Redesigning an antibody Fv against ADP-ribose pyrophosphatase

The target is ADP-ribose pyrophosphatase from Methanocella.

Target sequence: MAVRFIVGCGAIVVGKDKKMLMVRQMVGYWAGRWIFPGGKLEMGETLEAAARREVLEETGCRFETVRQIGAYVSYDPDTTFEKQVVLVYYLGNYSGGTLVVGEGVIDSGWFSVDEIEAMAAKGEVPAILLKVMKDALYDQ

Starting Fv, numbered sequentially along each chain: VH: QVQLVQSGAEVKKPGASVKVSCKAFGYTFTKYIIHWVRQAPGQGLEWVGWIDPDDGSTKYAQKFQGRVTMTRDTSISTAYMELSRLRSDDTAVYYCARTYDSDGSGLLLVWGQGTMVTVSS VL: DIQMTQSPSSVSASVGDRVTIACRASQDIGYNLNWYQQRPGKAPQLLIYAAFALHSGVPSRFSGSGSGTDFTLTINSLQPEDFATYYCQQAFKTPLTFGGGTKLEIK

Predicted starting complex, target first:
Amino acid sequence: MAVRFIVGCGAIVVGKDKKMLMVRQMVGYWAGRWIFPGGKLEMGETLEAAARREVLEETGCRFETVRQIGAYVSYDPDTTFEKQVVLVYYLGNYSGGTLVVGEGVIDSGWFSVDEIEAMAAKGEVPAILLKVMKDALYDQ
Amino acid sequence: QVQLVQSGAEVKKPGASVKVSCKAFGYTFTKYIIHWVRQAPGQGLEWVGWIDPDDGSTKYAQKFQGRVTMTRDTSISTAYMELSRLRSDDTAVYYCARTYDSDGSGLLLVWGQGTMVTVSS
Amino acid sequence: DIQMTQSPSSVSASVGDRVTIACRASQDIGYNLNWYQQRPGKAPQLLIYAAFALHSGVPSRFSGSGSGTDFTLTINSLQPEDFATYYCQQAFKTPLTFGGGTKLEIK
């Protein structure tokens, strides 16, 4: 069976009081955990367009891109087939839209850096995303 | 309406093969993984395997490796499970189930009605 | 493979009762646990996913809790339509595995 590579695109969207937009994952390895909104790159999309589309679909929110944070590798234990996930994240500023619980997620909300760190300590946010957040804040 | 409709009940002798069909309605067939799960009379649920209708790739539970073949026909939105060299303990209801998501998570959202396969001498 | 141990195998209860069903995984599966309801002669139907999230249309008397290895399905104020068999299922990795089931019968 061939190993598949999947490109995931998402964003850290910073809003009022420097809170960050998060969603609670519905399915997959991180089901039930809080993550930054994002999803699979589709054929014909740019990386930034995919991040914007997924944020909008999952949360109802739009953002103005500040920069690309970076690319990260995550191994996702295969519930149907083995895959390697490449995660590309953008940093953005909230620019509009009313927060909803959108497609493919259980919940959505705005969280401070301190709240996200506390959640990660409890296993509610994957450790790799704490690294992404720190890269966004301290690696300009 | 998203729906999976399976072929009718089958009665087989030991050593025969059976091919169960699962026709998809109301969604893009190639976008979602199809799992097969069986249930012997009065027993629990047992995973048989999955097929990705997009490229035809499969994964089977080890106990069925070498006896099960899963295929699909995208032109009629239909998945198939064929089980060969049948034995009496293959008597079960066979379900197809579609995943919630296109990446094939283990969340089995839409179930077919089941196909009873009876293997008796 | 991940073993799923479900208890009790059956429970007898009355309308209005509170029923609790336990499910244990042989290894940490995070929140990757689903609950299904199966009525006699019917296919299983999704009840709860991600250990705690109710599927659309599922009454609020159903709740799920737990993470890691220990999980619970609770039915508050049992109704006549709740007499069925309940299965937990891990969605962490293949092979997908199910608990042995809990048959809920009317007392």
């Amino acid at each position: 069976m061939a190993v598949r590579f999947i490109v995931g695109c998402g964003a850290i969207v910073v809003g009022k009081d420097k809170k960050m937009l998060m969603v609670r994952q519905m399915v997959g390895y991180w089901a039930g955990r809080w993550i930054f909104p994002g999803g699979k790159l589709e054929m014909g999309e740019t990386l930034e367009a995919a991040a914007r589309r997924e944020v909008l679909e999952e949360t109802g929110c739009r953002f103005e891109t500040v920069r690309q944070i970076g690319a990260y590798v995550s191994y996702d234990p295969d519930t149907t087939f083995e895959k390697q996930v490449v995660l590309v994240y953008y940093l953005g500023n909230y620019s509009g839209g009313t927060l909803v619980v959108g497609e493919g997620v259980i919940d959505s909300g705005w969280f401070s850096v301190d709240e996200i760190e506390a959640m990660a300590a409890k296993g509610e946010v994957p450790a790799i995303l704490l690294k992404v957040m720190k890269d966004a804040l301290y690696d300009q | 309406q998203v729906q999976l409709v399976q072929s009718g009940a089958e009665v087989k002798k030991p050593g025969a093969s059976v091919k169960v069909s699962c026709k998809a309605f109301g969604y893009t067939f190639t976008k979602y993984i199809i799992h097969w799960v069986r249930q012997a009379p009065g027993q629990g649920l047992e995973w048989v395997g999955w097929i990705d209708p997009d490229d035809g790739s499969t994964k089977y539970a080890q106990k069925f490796q070498g006896r099960v073949t899963m295929t699909r026909d995208t032109s009629i939105s239909t998945a198939y499970m064929e089980l060969s060299r049948l034995r009496s303990d293959d008597t079960a209801v066979y379900y197809c189930a579609r995943t919630y998501d296109s990446d094939g998570s283990g969340l089995l959202l839409v179930w077919g009605q089941g196909t009873m396969v009876t293997v008796s001498s | 493979d991940i073993q799923m141990t479900q208890s009790p195998s059956s429970v007898s209860a009355s309308v209005g009762d509170r029923v609790t069903i336990a499910c244990r995984a042989s290894q940490d599966i995070g929140y990757n646990l689903n609950w299904y309801q199966q009525r006699p002669g019917k296919a299983p139907q999704l009840l709860i996913y991600a250990a705690f999230a109710l599927h659309s249309g599922v009454p609020s008397r159903f709740s799920g809790s737990g993470s890691g290895t220990d999980f619970t399905l609770t039915i508050n104020s049992l109704q006549p339509e709740d007499f069925a068999t309940y299965y937990c299922q891990q969605a962490f990795k293949t092979p997908l595995t199910f608990g042995g089931g809990t048959k809920l019968e009317i007392k």

All structures and binding outcomes here are computed predictions, not measurements.

The first trial is light Y31S, and binding after this replacement is predicted to be much weaker. Light Tyr31 lays its ring against target Gly32 and Arg33. With serine there, the Fv cannot be placed reliably on the target. Glycine leaves its backbone exposed to a flat ring, and serine is probably too small to cover that surface. The starting design remains the running best.

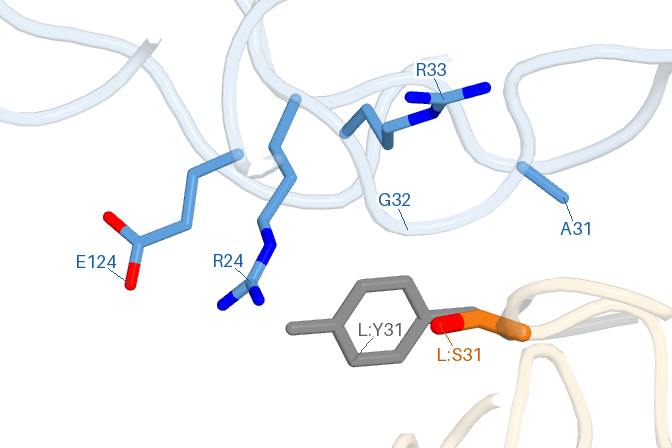
Light Y31S near target Gly32 and Arg33, with the old side chain gray, the new one orange and target residues blue. These views use one predicted model apiece and draw its polar contacts as dashes; the discussion ignores those that don't recur across predictions.

For light G30Y, the predicted result is a gain. Light Gly30 only grazes target Arg33, whereas tyrosine rests against it. Aromatic rings suit arginine's long chain and flat, charged tip, which may explain the benefit. The replacement joins the running best.

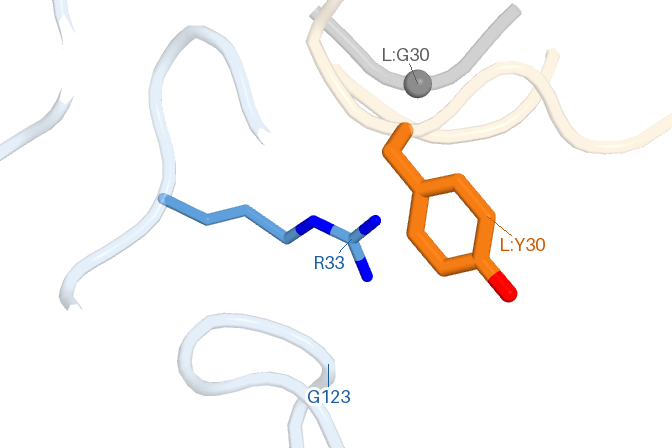
Light G30Y with target Arg33 and Gly123.

If light A50S is made, binding is likely to be poorer. Light Ala50 makes only slight contact with target Met26, Gly32 and Ile106. Serine adds a hydrogen bond to the backbone of Met26, but light Asn32 loses its bond to the backbone of target Tyr29. The new hydroxyl may disturb a better arrangement nearby, and alanine stays.

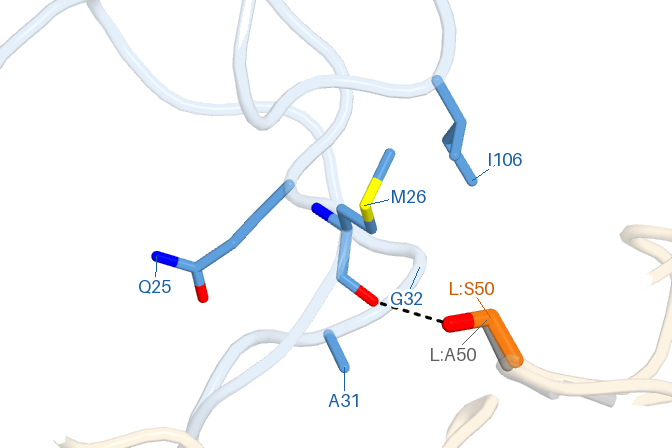
Light A50S with target Met26, Gly32 and Ile106.

Light F92E is likely a setback. Light Phe92 leans on target Tyr29, and glutamate trades that contact for a hydrogen bond between its own backbone and that of target Thr80. The bond apparently does not repay the lost aromatic contact, so phenylalanine is retained.

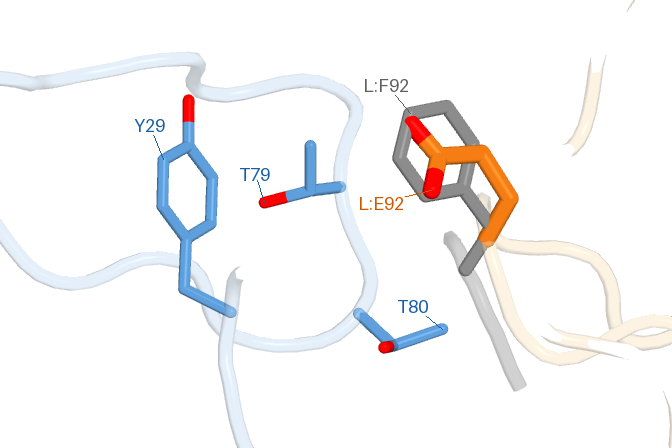
Light F92E with target Tyr29, Thr79 and Thr80.

The variant combining heavy S102D and light A91S is predicted to bind better. Heavy Ser102 sits at the fringe of target Arg4 and Lys40, and aspartate forms a salt bridge with the lysine. Light Ala91 brushes target Thr80, while serine there has no lasting contact. The charge pair is a plausible cause, but neither replacement is tested alone. Both enter the running best.

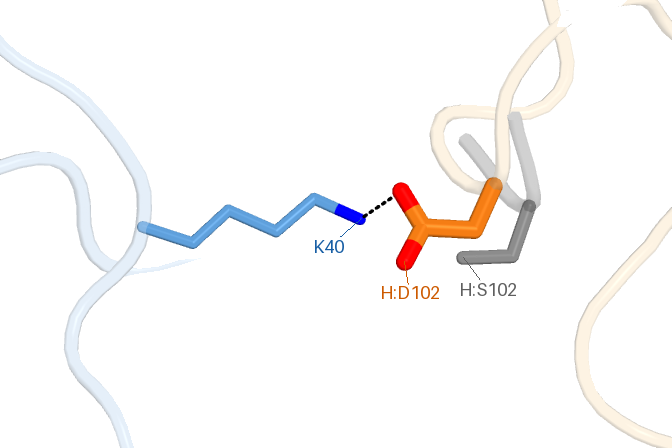
Heavy S102D with target Lys40.

Binding after light Y31V is expected to be much weaker. The ring against target Gly32 and Arg33 is removed again, and no dependable bound arrangement emerges. Valine is hydrophobic but short and branched, which suggests that this site needs tyrosine's reach or flatness. The running best is unchanged.

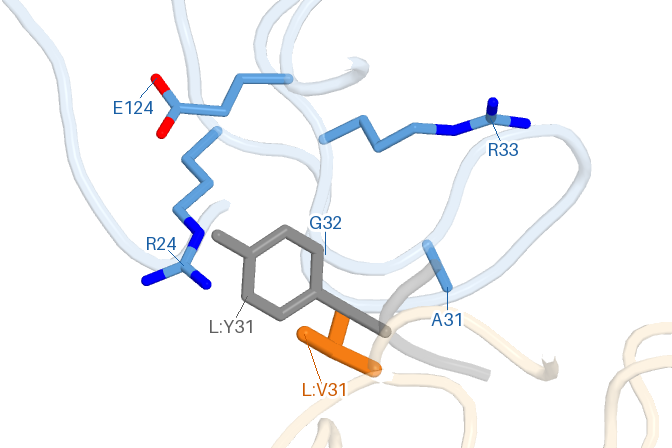
Light Y31V with target Gly32 and Arg33.

The prediction for heavy S57Y is essentially no change. Heavy Ser57 has no persistent partner, and tyrosine reaches target Arg4. Meanwhile heavy Ile33 loses contact with target Phe81, so the two effects may cancel. The replacement is not carried forward.

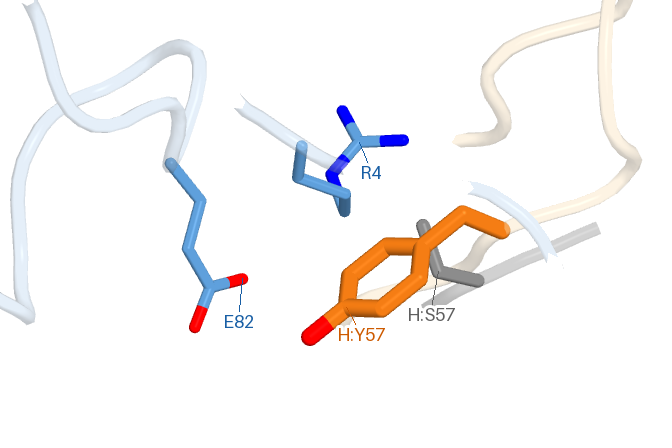
Heavy S57Y with target Arg4 and Glu82.

If heavy W50R and heavy K59W are made together, binding is likely to be poorer. Heavy Trp50 lies against target Phe81, whereas arginine hydrogen bonds to the backbone of target Thr80. Heavy Lys59 forms a salt bridge with target Asp78, whereas tryptophan hydrogen bonds to target Glu82. The bridge from heavy Asp55 to target Arg4 also disappears. The new bonds seem a poor exchange for nonpolar contact and charge pairing, and both replacements are dropped.

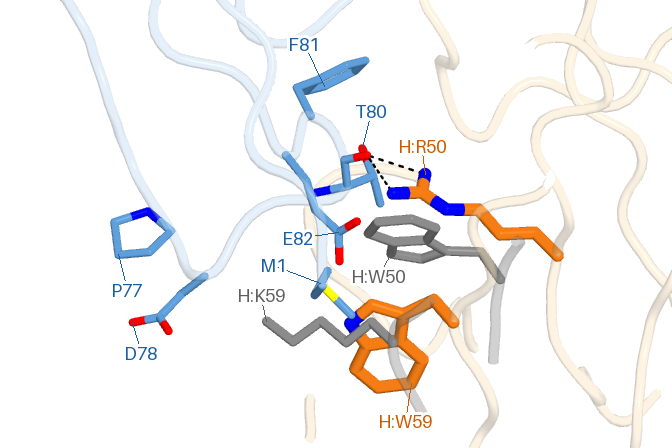
Heavy W50R and K59W with target Asp78, Thr80, Phe81 and Glu82.

Light Y31S, now tried on the updated running best, is likely a large setback. Serine still touches target Gly32 but not Arg33. Elsewhere, heavy Ser57 meets target Met1, and heavy Asp55 loses its salt bridge with target Arg4. The neighboring light Tyr30 apparently cannot stand in for light Tyr31, which stays.

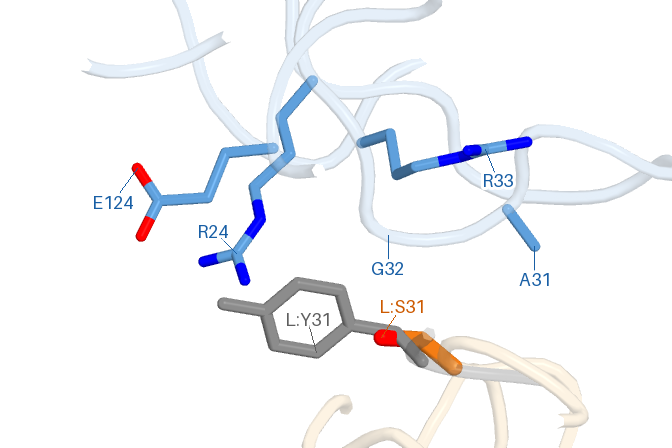
Light Y31S with target Ala31, Gly32 and Arg33.

The variant with light F52Q and light K93Y is predicted to bind far worse. Light Phe52 covers target Arg24 and Ile106, while glutamine offers only a hydrogen bond to Arg24. Tyrosine at light 93 keeps the lysine's contact with target Thr79, but gives up its contact with target Asp78 and its salt bridge with target Asp76.

The effects spread. Target Phe81 loses heavy Ile33 and Trp50 and gains heavy Ser105, light Asn32 releases target Tyr29, and light Ser91 and Phe92 pick up target Thr80 and Thr79, respectively. Lost hydrophobic contact may be the main cost, though it cannot be pinned on either replacement. Neither is kept.

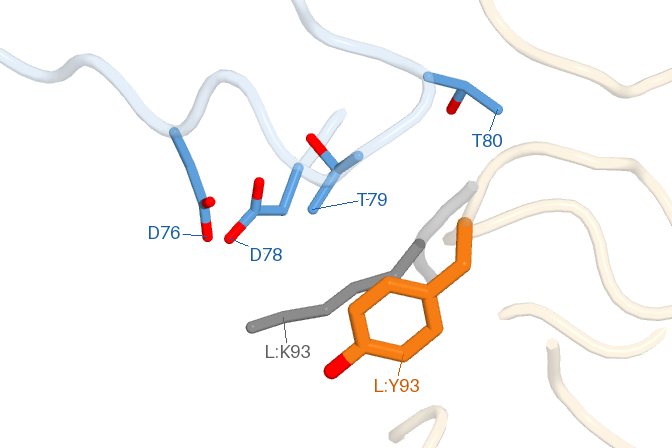
Light K93Y with target Asp76, Asp78 and Thr79.

Binding after heavy Y100D with heavy L107F is predicted to be much weaker. Heavy Tyr100 covers target Met26 and Val27, a nonpolar patch where aspartate finds no hold. Phenylalanine at heavy 107 meets Val27 more fully than leucine does, and heavy Asp102 and Ser105 gain contacts. However, light Lys93 loses its bridge to target Asp76, and light Thr94 its backbone bond to target Asp78. Swapping a ring for a charge beside that patch is a plausible cause, but it is not isolated. The running best stands.

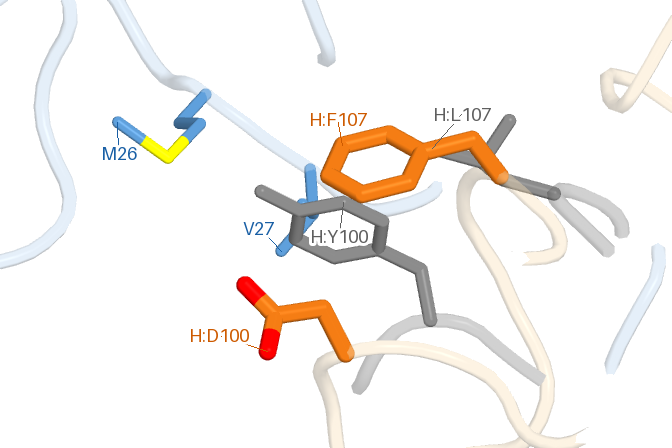
Heavy Y100D and L107F with target Met26 and Val27.

For light N32L with light T94L, the computed result is a large loss. Light Asn32 hydrogen bonds to the backbone of target Tyr29, and light Thr94 bonds with target Asp78. The leucines instead settle against target Phe81 and Thr80, respectively. Light Ser91 and Phe92 gain backbone bonds to Thr80, but heavy Ile33 and Trp50 leave Phe81, and heavy Asp55 parts from target Arg4. Leucine's side chain cannot hydrogen bond, and the lost bonds may help align the Fv. The pair is discarded.

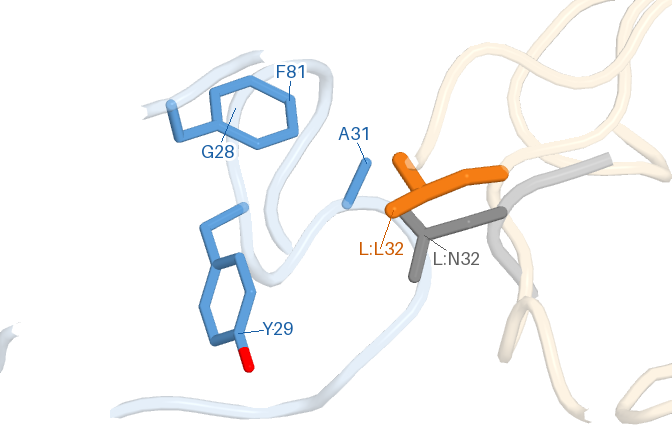
Light N32L with target Gly28, Tyr29 and Phe81.

If heavy D55L and light N32F are made, binding is likely to be far poorer. Heavy Asp55 touches target Ala2 and pairs with target Arg4, while light Asn32 holds the backbone of target Tyr29. Neither new side chain can supply those polar interactions. The modelled complex is too uncertain to show what happens instead, and neither replacement is kept.

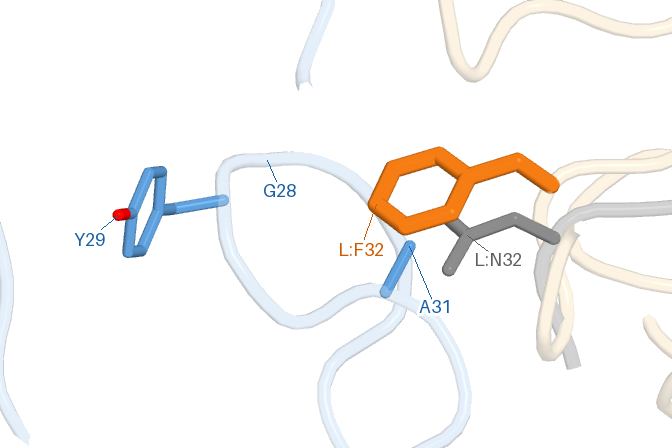
Light N32F with target Gly28, Tyr29 and Ala31.

Heavy W50I is likely an improvement. Isoleucine keeps tryptophan's contact with target Phe81 and adds target Thr80. Heavy Asp52 and Ser57 now also reach Phe81, and heavy Lys59 bonds to the backbone of Thr80. A smaller side chain that remains nonpolar, unlike the earlier arginine, may let this target loop sit closer. The gain comes despite lost salt bridges from heavy Asp102 to target Lys40 and from light Lys93 to target Asp76. The replacement is kept.

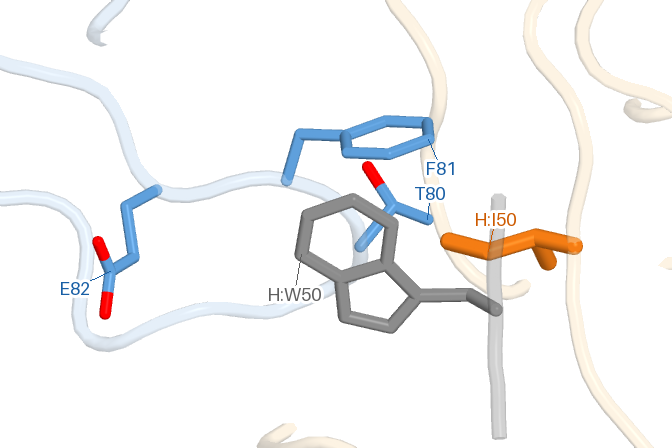
Heavy W50I with target Thr80, Phe81 and Glu82.

The overall best design carries heavy W50I and S102D with light G30Y and A91S. It is predicted to bind far better than the start, with a confidently modelled interface.

Final sequence: VH: QVQLVQSGAEVKKPGASVKVSCKAFGYTFTKYIIHWVRQAPGQGLEWVGIIDPDDGSTKYAQKFQGRVTMTRDTSISTAYMELSRLRSDDTAVYYCARTYDDDGSGLLLVWGQGTMVTVSS VL: DIQMTQSPSSVSASVGDRVTIACRASQDIYYNLNWYQQRPGKAPQLLIYAAFALHSGVPSRFSGSGSGTDFTLTINSLQPEDFATYYCQQSFKTPLTFGGGTKLEIK

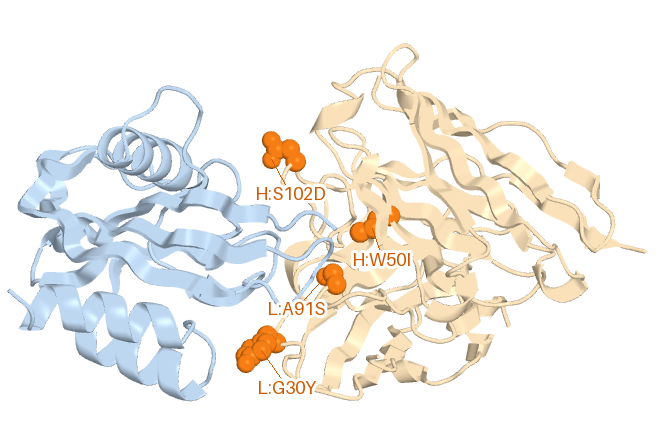
The final complex, with the target pale blue, the binder pale orange and side chains that differ from the start as orange spheres.

The predictions favor aromatic rings on the light chain: Tyr31 over target Gly32 and Arg33, Tyr30 beside that arginine, and Phe92 against target Tyr29. At heavy 50 they favor a compact nonpolar side chain facing target Thr80 and Phe81.

Paired trials suggest, less directly, keeping rings at light 52 for target Arg24 and Ile106, and at heavy 100 for target Met26 and Val27. They also support hydrogen bonding from light Asn32 and Thr94, and complementary charges, with heavy Asp55 facing target Arg4 and heavy Lys59 facing target Asp78.

The predictions argue against shrinking light Tyr31, putting serine at light 50, or making those polar positions hydrophobic. A new hydrogen bond is a poor reason to accept a replacement when it costs an established contact.